# Reading a minibinder's interface with a PIN domain protein

Our starting design is a helical minibinder of 72 residues. It lays helices 1 and 4 against its target, a PIN domain-containing protein from the Patescibacteria group.

Target sequence: MVPVPKTNIIVDASVVAKWFLADEEDASFALEIKQDFLLQKISISAPLFIFYEVNNLLKSAARSVRIDERGAREAYEGFLDLNFLVYSSKNLLKATLAVALDYNISSYDASYVALSEYLEVPLFTTDKKLLEKVESRFVRDLTSYPLS

Starting design: NEDDDKEILKLFVAMIEEEVERGNDDMAEALEVLKKVKNLEEAKEALKEMIENGDIDEEFFQFLLEMIKSFQ

Modelled complex:
């Protein structure tokens, strides 16, 4: 019996932020992704960059008193316990640089775009500037989840 | 290979330049160090030294170091 493969998606730090910060807009779409992931209906891929970006996002939220410091630490530990499929290679980093230069976007945003193109899977994001700057069939607004 | 290393180092420099533009002034010295390294082995040693010296933003430097280690 051949199991049906899980649908694979990519999320960026903007989507993960909605899992931990209750004052975020459009949180219901991000929570649907989280629920589907925890129920094993989907797999989530991400570049290694996501670990630094989520760390920095939680640090910033604690410094601006959106959450307390203990809450930020607990959130990051919970994030580290998630079983994302994490990617890092020289070829992916070269693609990341090329994407950053081609679209004039940050290296961090480029890492998610480059991975989505490498894997040919959708990247869900809330970053409106990223959605405007990058013309890719793989880069989708979070509010378009779930897949049709 | 040596061309791959040069491209990866360009990415690292770009990432640090962005951090400096965000106002992370501690990264300006690290930027100058990483612009001078010739390959990823030199970058790895420089990153280890910055972490050991208690230079600022240890998590960012550890992140770069983990990326280099992932190629081995």

The binder's Ile8, Leu11, Met15, Phe60, Phe63, Met67 and Phe71 cover a largely hydrophobic target surface that includes Leu48, Phe49, Tyr52, Leu93, Leu97 and Tyr108. At the edge, binder Asp4 and Asp5 form salt bridges with target Lys94 and Lys90.

Every structure here, and every verdict on whether binding rises, falls or holds, comes from computation rather than measurement. We compare each mutant with the baseline, the best design so far. Changes always refer to binder residues.

## 1. Position 40

We begin with p.Leu40Ala, which is predicted to diminish binding sharply. Leu40, in helix 3, only grazes target Lys90, yet the mutant cannot be placed reliably on the target. Perhaps the leucine supports the binder's own fold.

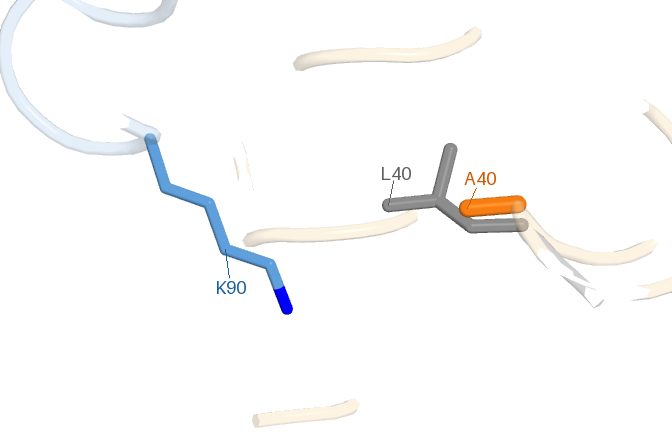
Here p.Leu40Ala is overlaid on the baseline pose near target Lys90, with the old side chain gray, the new one orange and target residues blue. The close-ups each come from a single predicted structure, whose polar contacts are dashed; the text follows the consensus of the predictions, so the two can differ.

## 2. Position 59

The change p.Glu59Lys is expected to hurt badly. Glu59, in helix 4, brushes target Tyr52 and Asn55; with lysine, no dependable pose emerges. The target has its own Lys59 at this site, so charge repulsion is plausible.

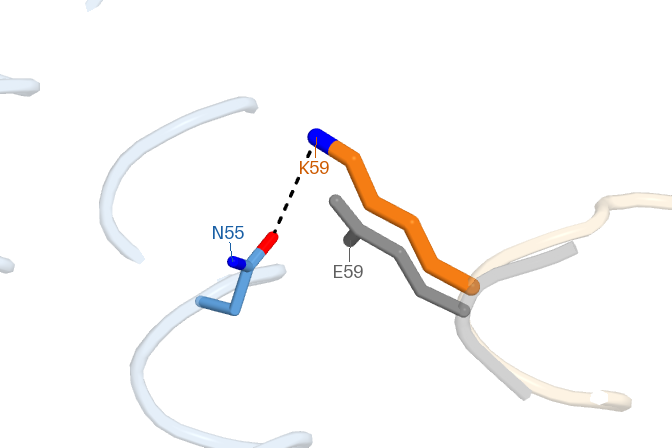
The change p.Glu59Lys is shown beside target Asn55.

## 3. Positions 10, 59 and 67

Together, p.Lys10Met + p.Glu59Val + p.Met67Asn are computed to be strongly unfavorable, leaving the pose uncertain. Lys10 and Glu59 make only light contact, whereas Met67 rests on target Leu48, Phe49 and Leu93. A short polar asparagine seems ill-suited there, but we cannot apportion the blame.

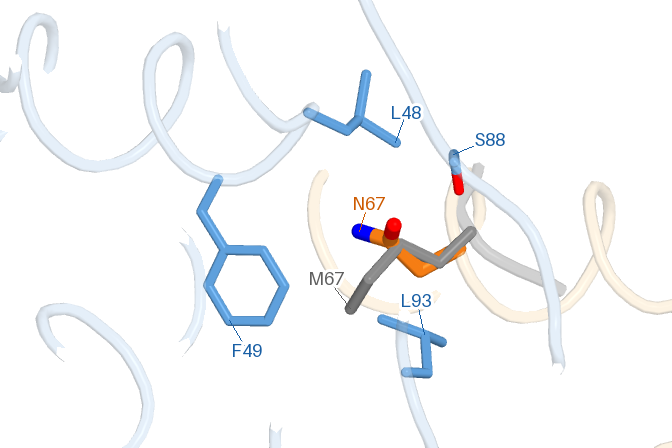
The change p.Met67Asn is overlaid on the baseline pose among target Leu48, Phe49, Ser88 and Leu93.

## 4. Position 40

With p.Leu40Asn, affinity is expected to fall steeply. Asparagine is nearer leucine's size than alanine is, but again no reliable complex appears. The faint contact with target Lys90 hardly explains this; the binder may need hydrophobic bulk here.

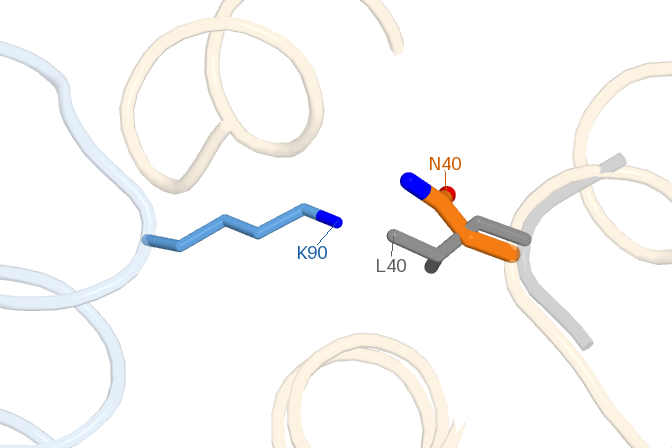
The change p.Leu40Asn is overlaid on the baseline pose near target Lys90.

## 5. Position 66

Next, p.Glu66Val is predicted to diminish binding. Both side chains merely skim target Leu48, so the added hydrophobicity buys no packing. Elsewhere, binder Glu7 loses contact with target Lys94. Valine's poor fit to helices may contribute.

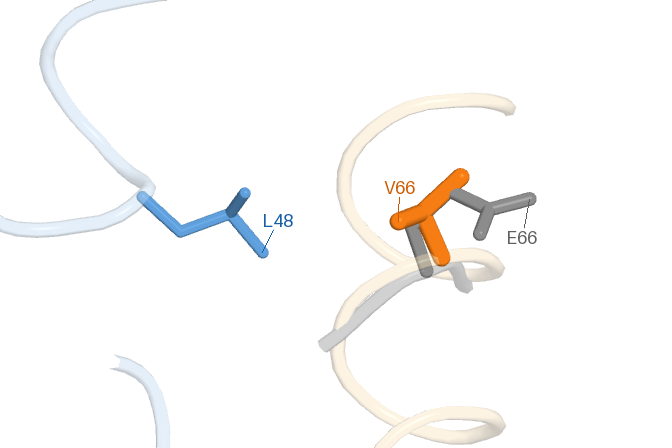
The change p.Glu66Val is shown beside target Leu48.

## 6. Positions 4, 7 and 15

The combination p.Asp4Glu + p.Glu7Tyr + p.Met15Asp is expected to reduce affinity greatly, and yields no trustworthy pose. In the baseline, Asp4 and Glu7 meet target Lys94, while Met15 lies against target Phe49 and Tyr108. Burying a charge between aromatic rings is a likely cost, though that change is not tested alone.

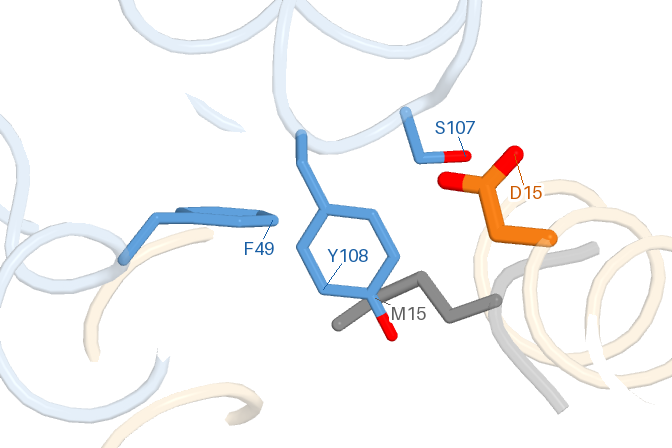
The change p.Met15Asp is overlaid on the baseline pose by target Phe49, Ser107 and Tyr108.

## 7. Positions 11, 40 and 71

For p.Leu11Met + p.Leu40Tyr + p.Phe71Tyr, the computed result is very unfavorable, with no convincing placement. Leu11 normally sits on target Leu93, Thr96 and Leu97, and Phe71 on target Ser89, Lys90 and Leu93. Disturbing either patch could matter, as could replacing the sensitive Leu40.

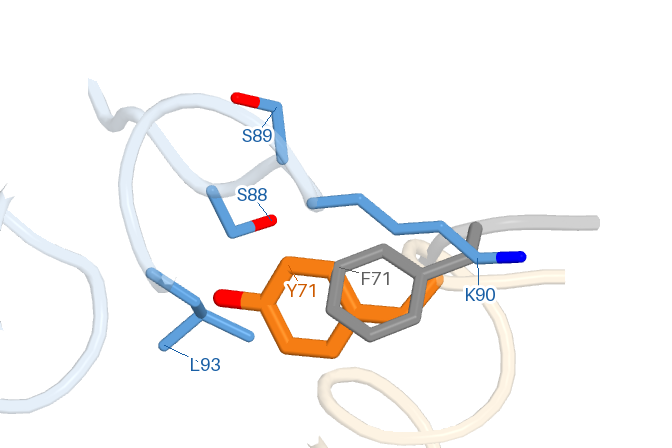
The change p.Phe71Tyr is shown with target Ser88, Ser89, Lys90 and Leu93.

## 8. Position 63

The change p.Phe63Tyr is predicted to boost binding, and becomes the baseline. The helix 4 ring keeps target Leu48 but trades Phe49 and Tyr52 for Phe51. Binder Phe12 now reaches target Leu93, while binder Met15 gains packing against target Ser107 and a backbone hydrogen bond to target Tyr108. Binder Ser70 loses its hydrogen bond to target Ser88. The benefit may come from a resettling of the whole interface.

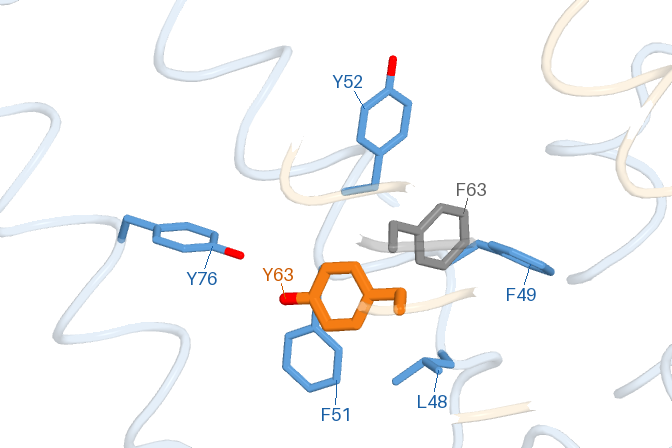
The change p.Phe63Tyr is shown among target Leu48, Phe49, Phe51 and Tyr52.

## 9. Positions 7, 59 and 63

Now p.Glu7Ile + p.Glu59Met + p.Tyr63Phe is expected to hurt. Ile7 keeps target Lys94 but loses Leu97, and Met59 leans on target Asn55. Phe63 resumes its original contacts and binder Ser70 regains its hydrogen bond, but the recent gains at binder Phe12 and Met15 vanish. That reversal may be part of the cost.

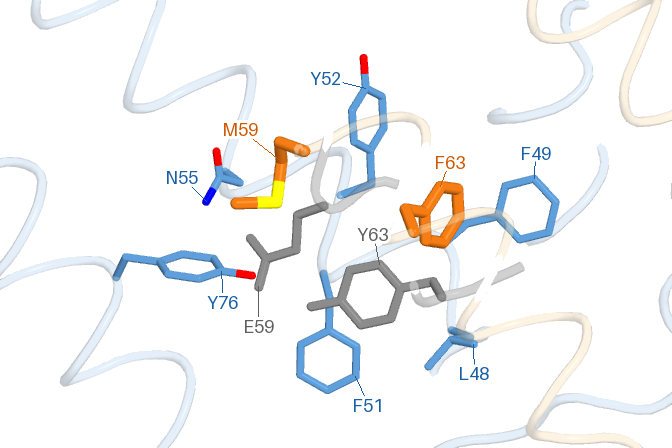
The changes p.Tyr63Phe and p.Glu59Met are shown with target Leu48, Phe49, Tyr52 and Asn55.

## 10. Position 70

On its own, p.Ser70Asp is computed to be highly unfavorable. Ser70, in the loop after helix 4, has no lasting target contact in this baseline, yet the mutant's pose is unresolved. The contacts offer no explanation.

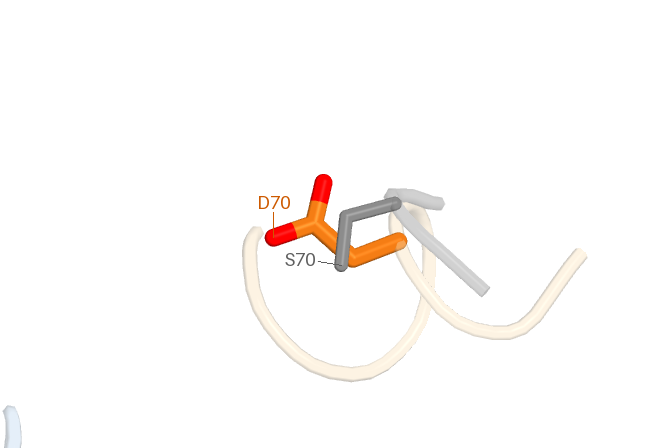
The change p.Ser70Asp is shown with no target residue close enough to draw.

## 11. Position 64

We find that p.Leu64Asn is predicted to diminish binding severely. Leu64, in helix 4, lies against target Phe49, and without it no credible pose is found. A polar amide is probably a poor partner for that ring.

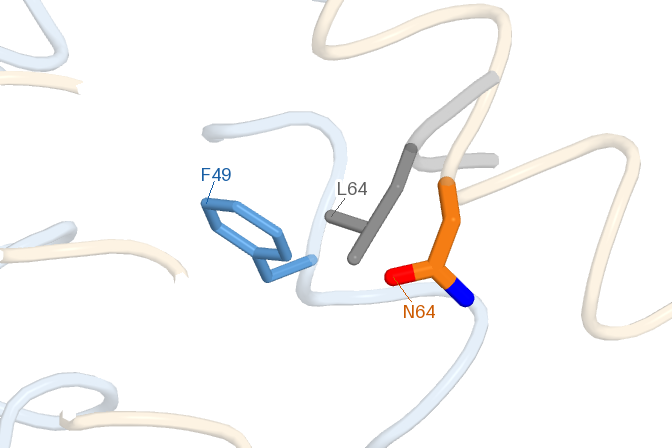
The change p.Leu64Asn is overlaid on the baseline pose beside target Phe49.

## 12. Position 11

The change p.Leu11Val is expected to reduce affinity drastically, and the binder's placement becomes uncertain. Leucine spans target Leu93, Thr96 and Leu97 from helix 1. Valine is hydrophobic too, but shorter and branched near the backbone, so reach and shape seem to matter.

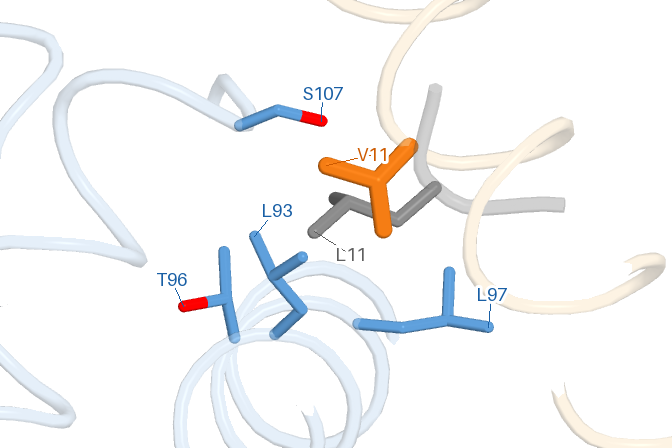
The change p.Leu11Val is shown with target Leu93, Thr96, Leu97 and Ser107.

## 13. Position 59

Taken alone, p.Glu59Met is computed to be unfavorable. Methionine presses more closely on target Asn55 than glutamate does. Binder Phe60 gains target Tyr108, and target Tyr52 exchanges binder Met27 for Tyr63. Extra packing does not ensure a better design; as with lysine, losing the negative charge may matter.

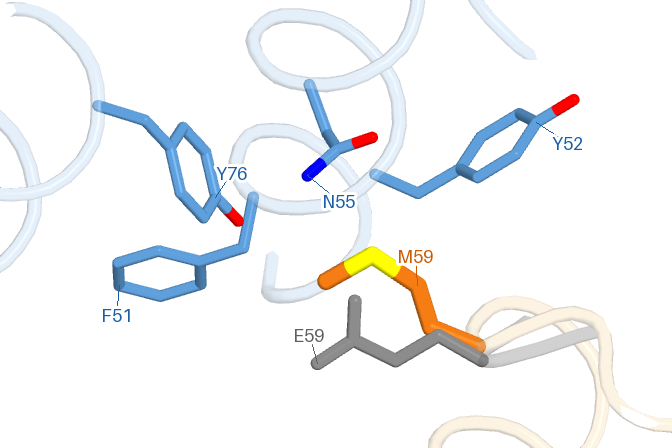
The change p.Glu59Met is shown near target Phe51, Tyr52 and Asn55.

## 14. Positions 29, 52 and 63

The set p.Glu29Gly + p.Glu52Ala + p.Tyr63Phe is predicted to diminish binding. Positions 29 and 52, in helices 2 and 3, stay clear of the target. Phe63 returns to target Phe49 and Tyr52, while binder Phe12, Met15 and Met27 lose contact with target Leu93, Ser107 and Tyr52, respectively. Glycine might also loosen helix 2, but these effects cannot be separated.

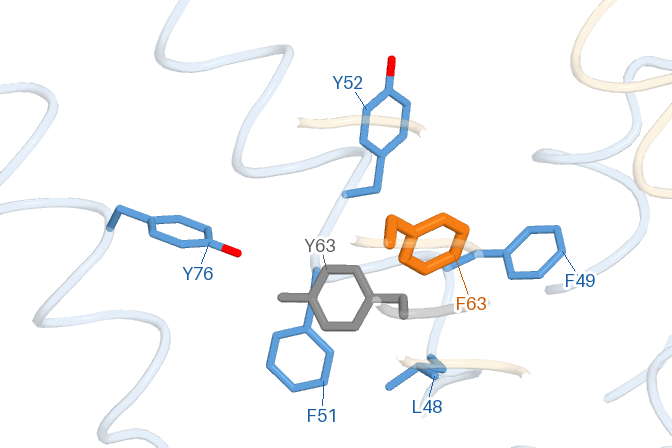
The change p.Tyr63Phe is shown among target Leu48, Phe49, Phe51 and Tyr52.

## 15. Position 14

Here p.Ala14Leu is expected to enhance affinity, and we carry it forward. Alanine scarcely reaches target Ser107, whereas leucine rests against it, presumably filling spare room beside helix 1. Binder Phe60 and Tyr63 gain target Tyr108 and Tyr52, respectively, although binder Met15 gives up its Ser107 contact and its backbone hydrogen bond.

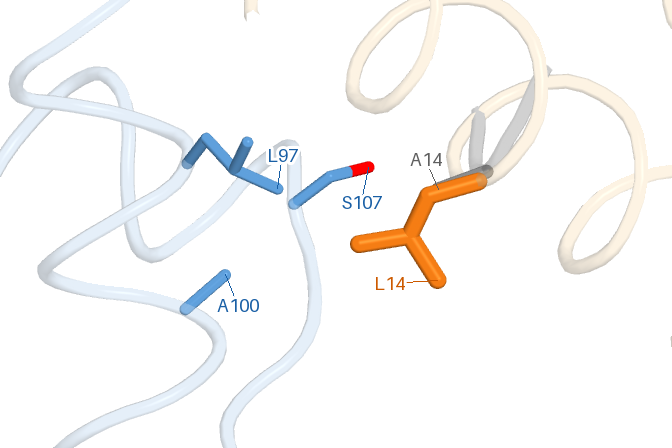
The change p.Ala14Leu is shown with target Leu97, Ala100 and Ser107.

## 16. Position 70

On the baseline carrying Leu14 and Tyr63, p.Ser70Asp is expected to hurt considerably. Again the serine has no persistent target partner, and again the mutant lacks a reliable pose, for reasons the contacts do not reveal.

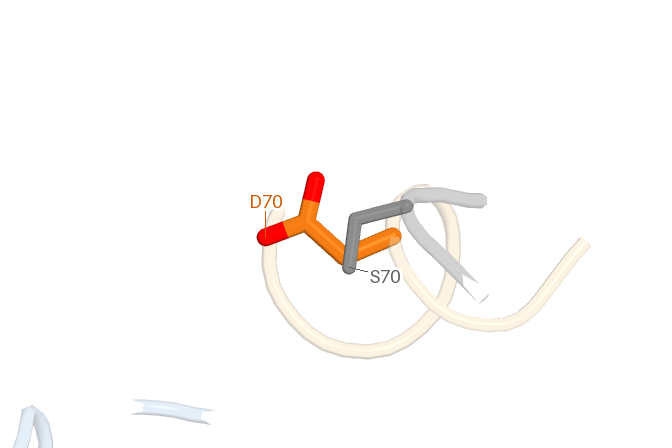
The change p.Ser70Asp is shown without any target residue in drawing range.

## 17. Positions 22, 63 and 70

The combination p.Arg22Lys + p.Tyr63Phe + p.Ser70Asp is predicted to boost binding, and becomes the baseline. Lys22 brushes target Tyr108, Phe63 trades target Phe51 for Phe49, and Asp70 makes no stable target contact. Binder Glu59 gains a hydrogen bond to target Asn55 and a salt bridge with target Lys59, while binder Glu66 settles against target Leu48. Binder Phe12 and Leu14 lose their packing, and binder Glu19 its hydrogen bond to target Tyr52.

Two of these changes appear earlier in poorer mutants, so their effect seems to depend on context. None can take the credit alone.

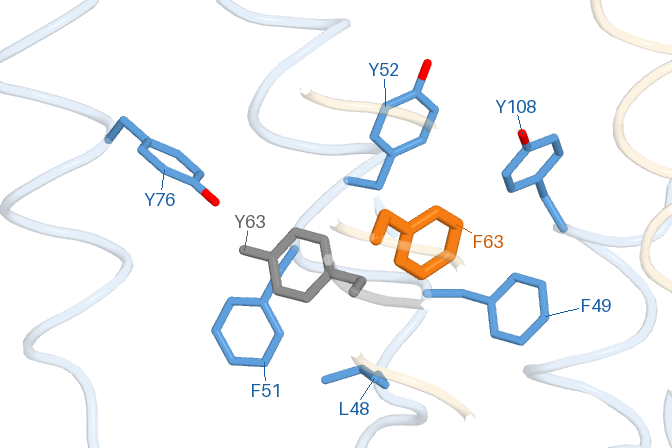
The change p.Tyr63Phe is shown with target Leu48, Phe49, Phe51, Tyr52 and Tyr108.

## What the target wants

Mutant 17 is the best design overall, with a confidently modelled interface and predicted binding far above the start. Its net changes are p.Ala14Leu + p.Arg22Lys + p.Ser70Asp.

Final design: NEDDDKEILKLFVLMIEEEVEKGNDDMAEALEVLKKVKNLEEAKEALKEMIENGDIDEEFFQFLLEMIKDFQ

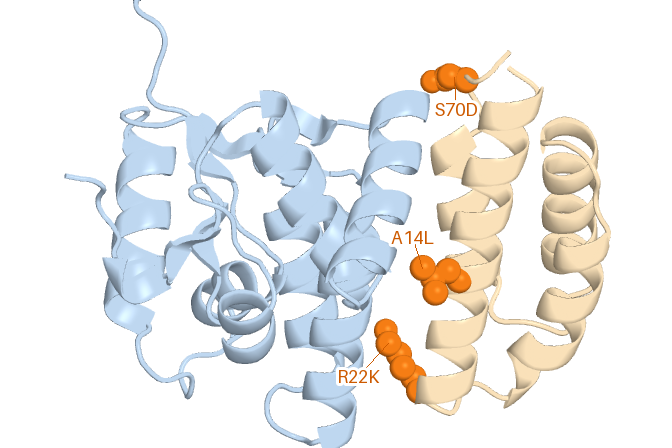
The final complex shows the target in pale blue, the binder in pale orange and side chains that differ from the start as orange spheres.

The predictions favor a hydrophobic center. Binder Ile8, Leu11 and Phe71 gather around target Leu93, while binder Met15, Phe60, Phe63 and Met67 cover target Leu48, Phe49, Tyr52 and Tyr108. Position 63 takes an aromatic ring, with the better choice apparently depending on the other changes. Leucine is favored over alanine at 14, although its direct contact does not persist.

Around the rim, the models favor acidic binder residues: Asp4 for target Lys94, Glu18 for Ser107, Glu19 for Tyr108, and Glu59 for Asn55 and Lys59.

They argue against shortening Leu11, making Leu64 polar, or replacing Leu40, Glu59 or Glu66 with the residues tried. With less certainty, they discourage short polar side chains at 15 and 67. Asp70 is favored only in the company of Lys22 and Phe63, so a change has to be judged in the design that carries it.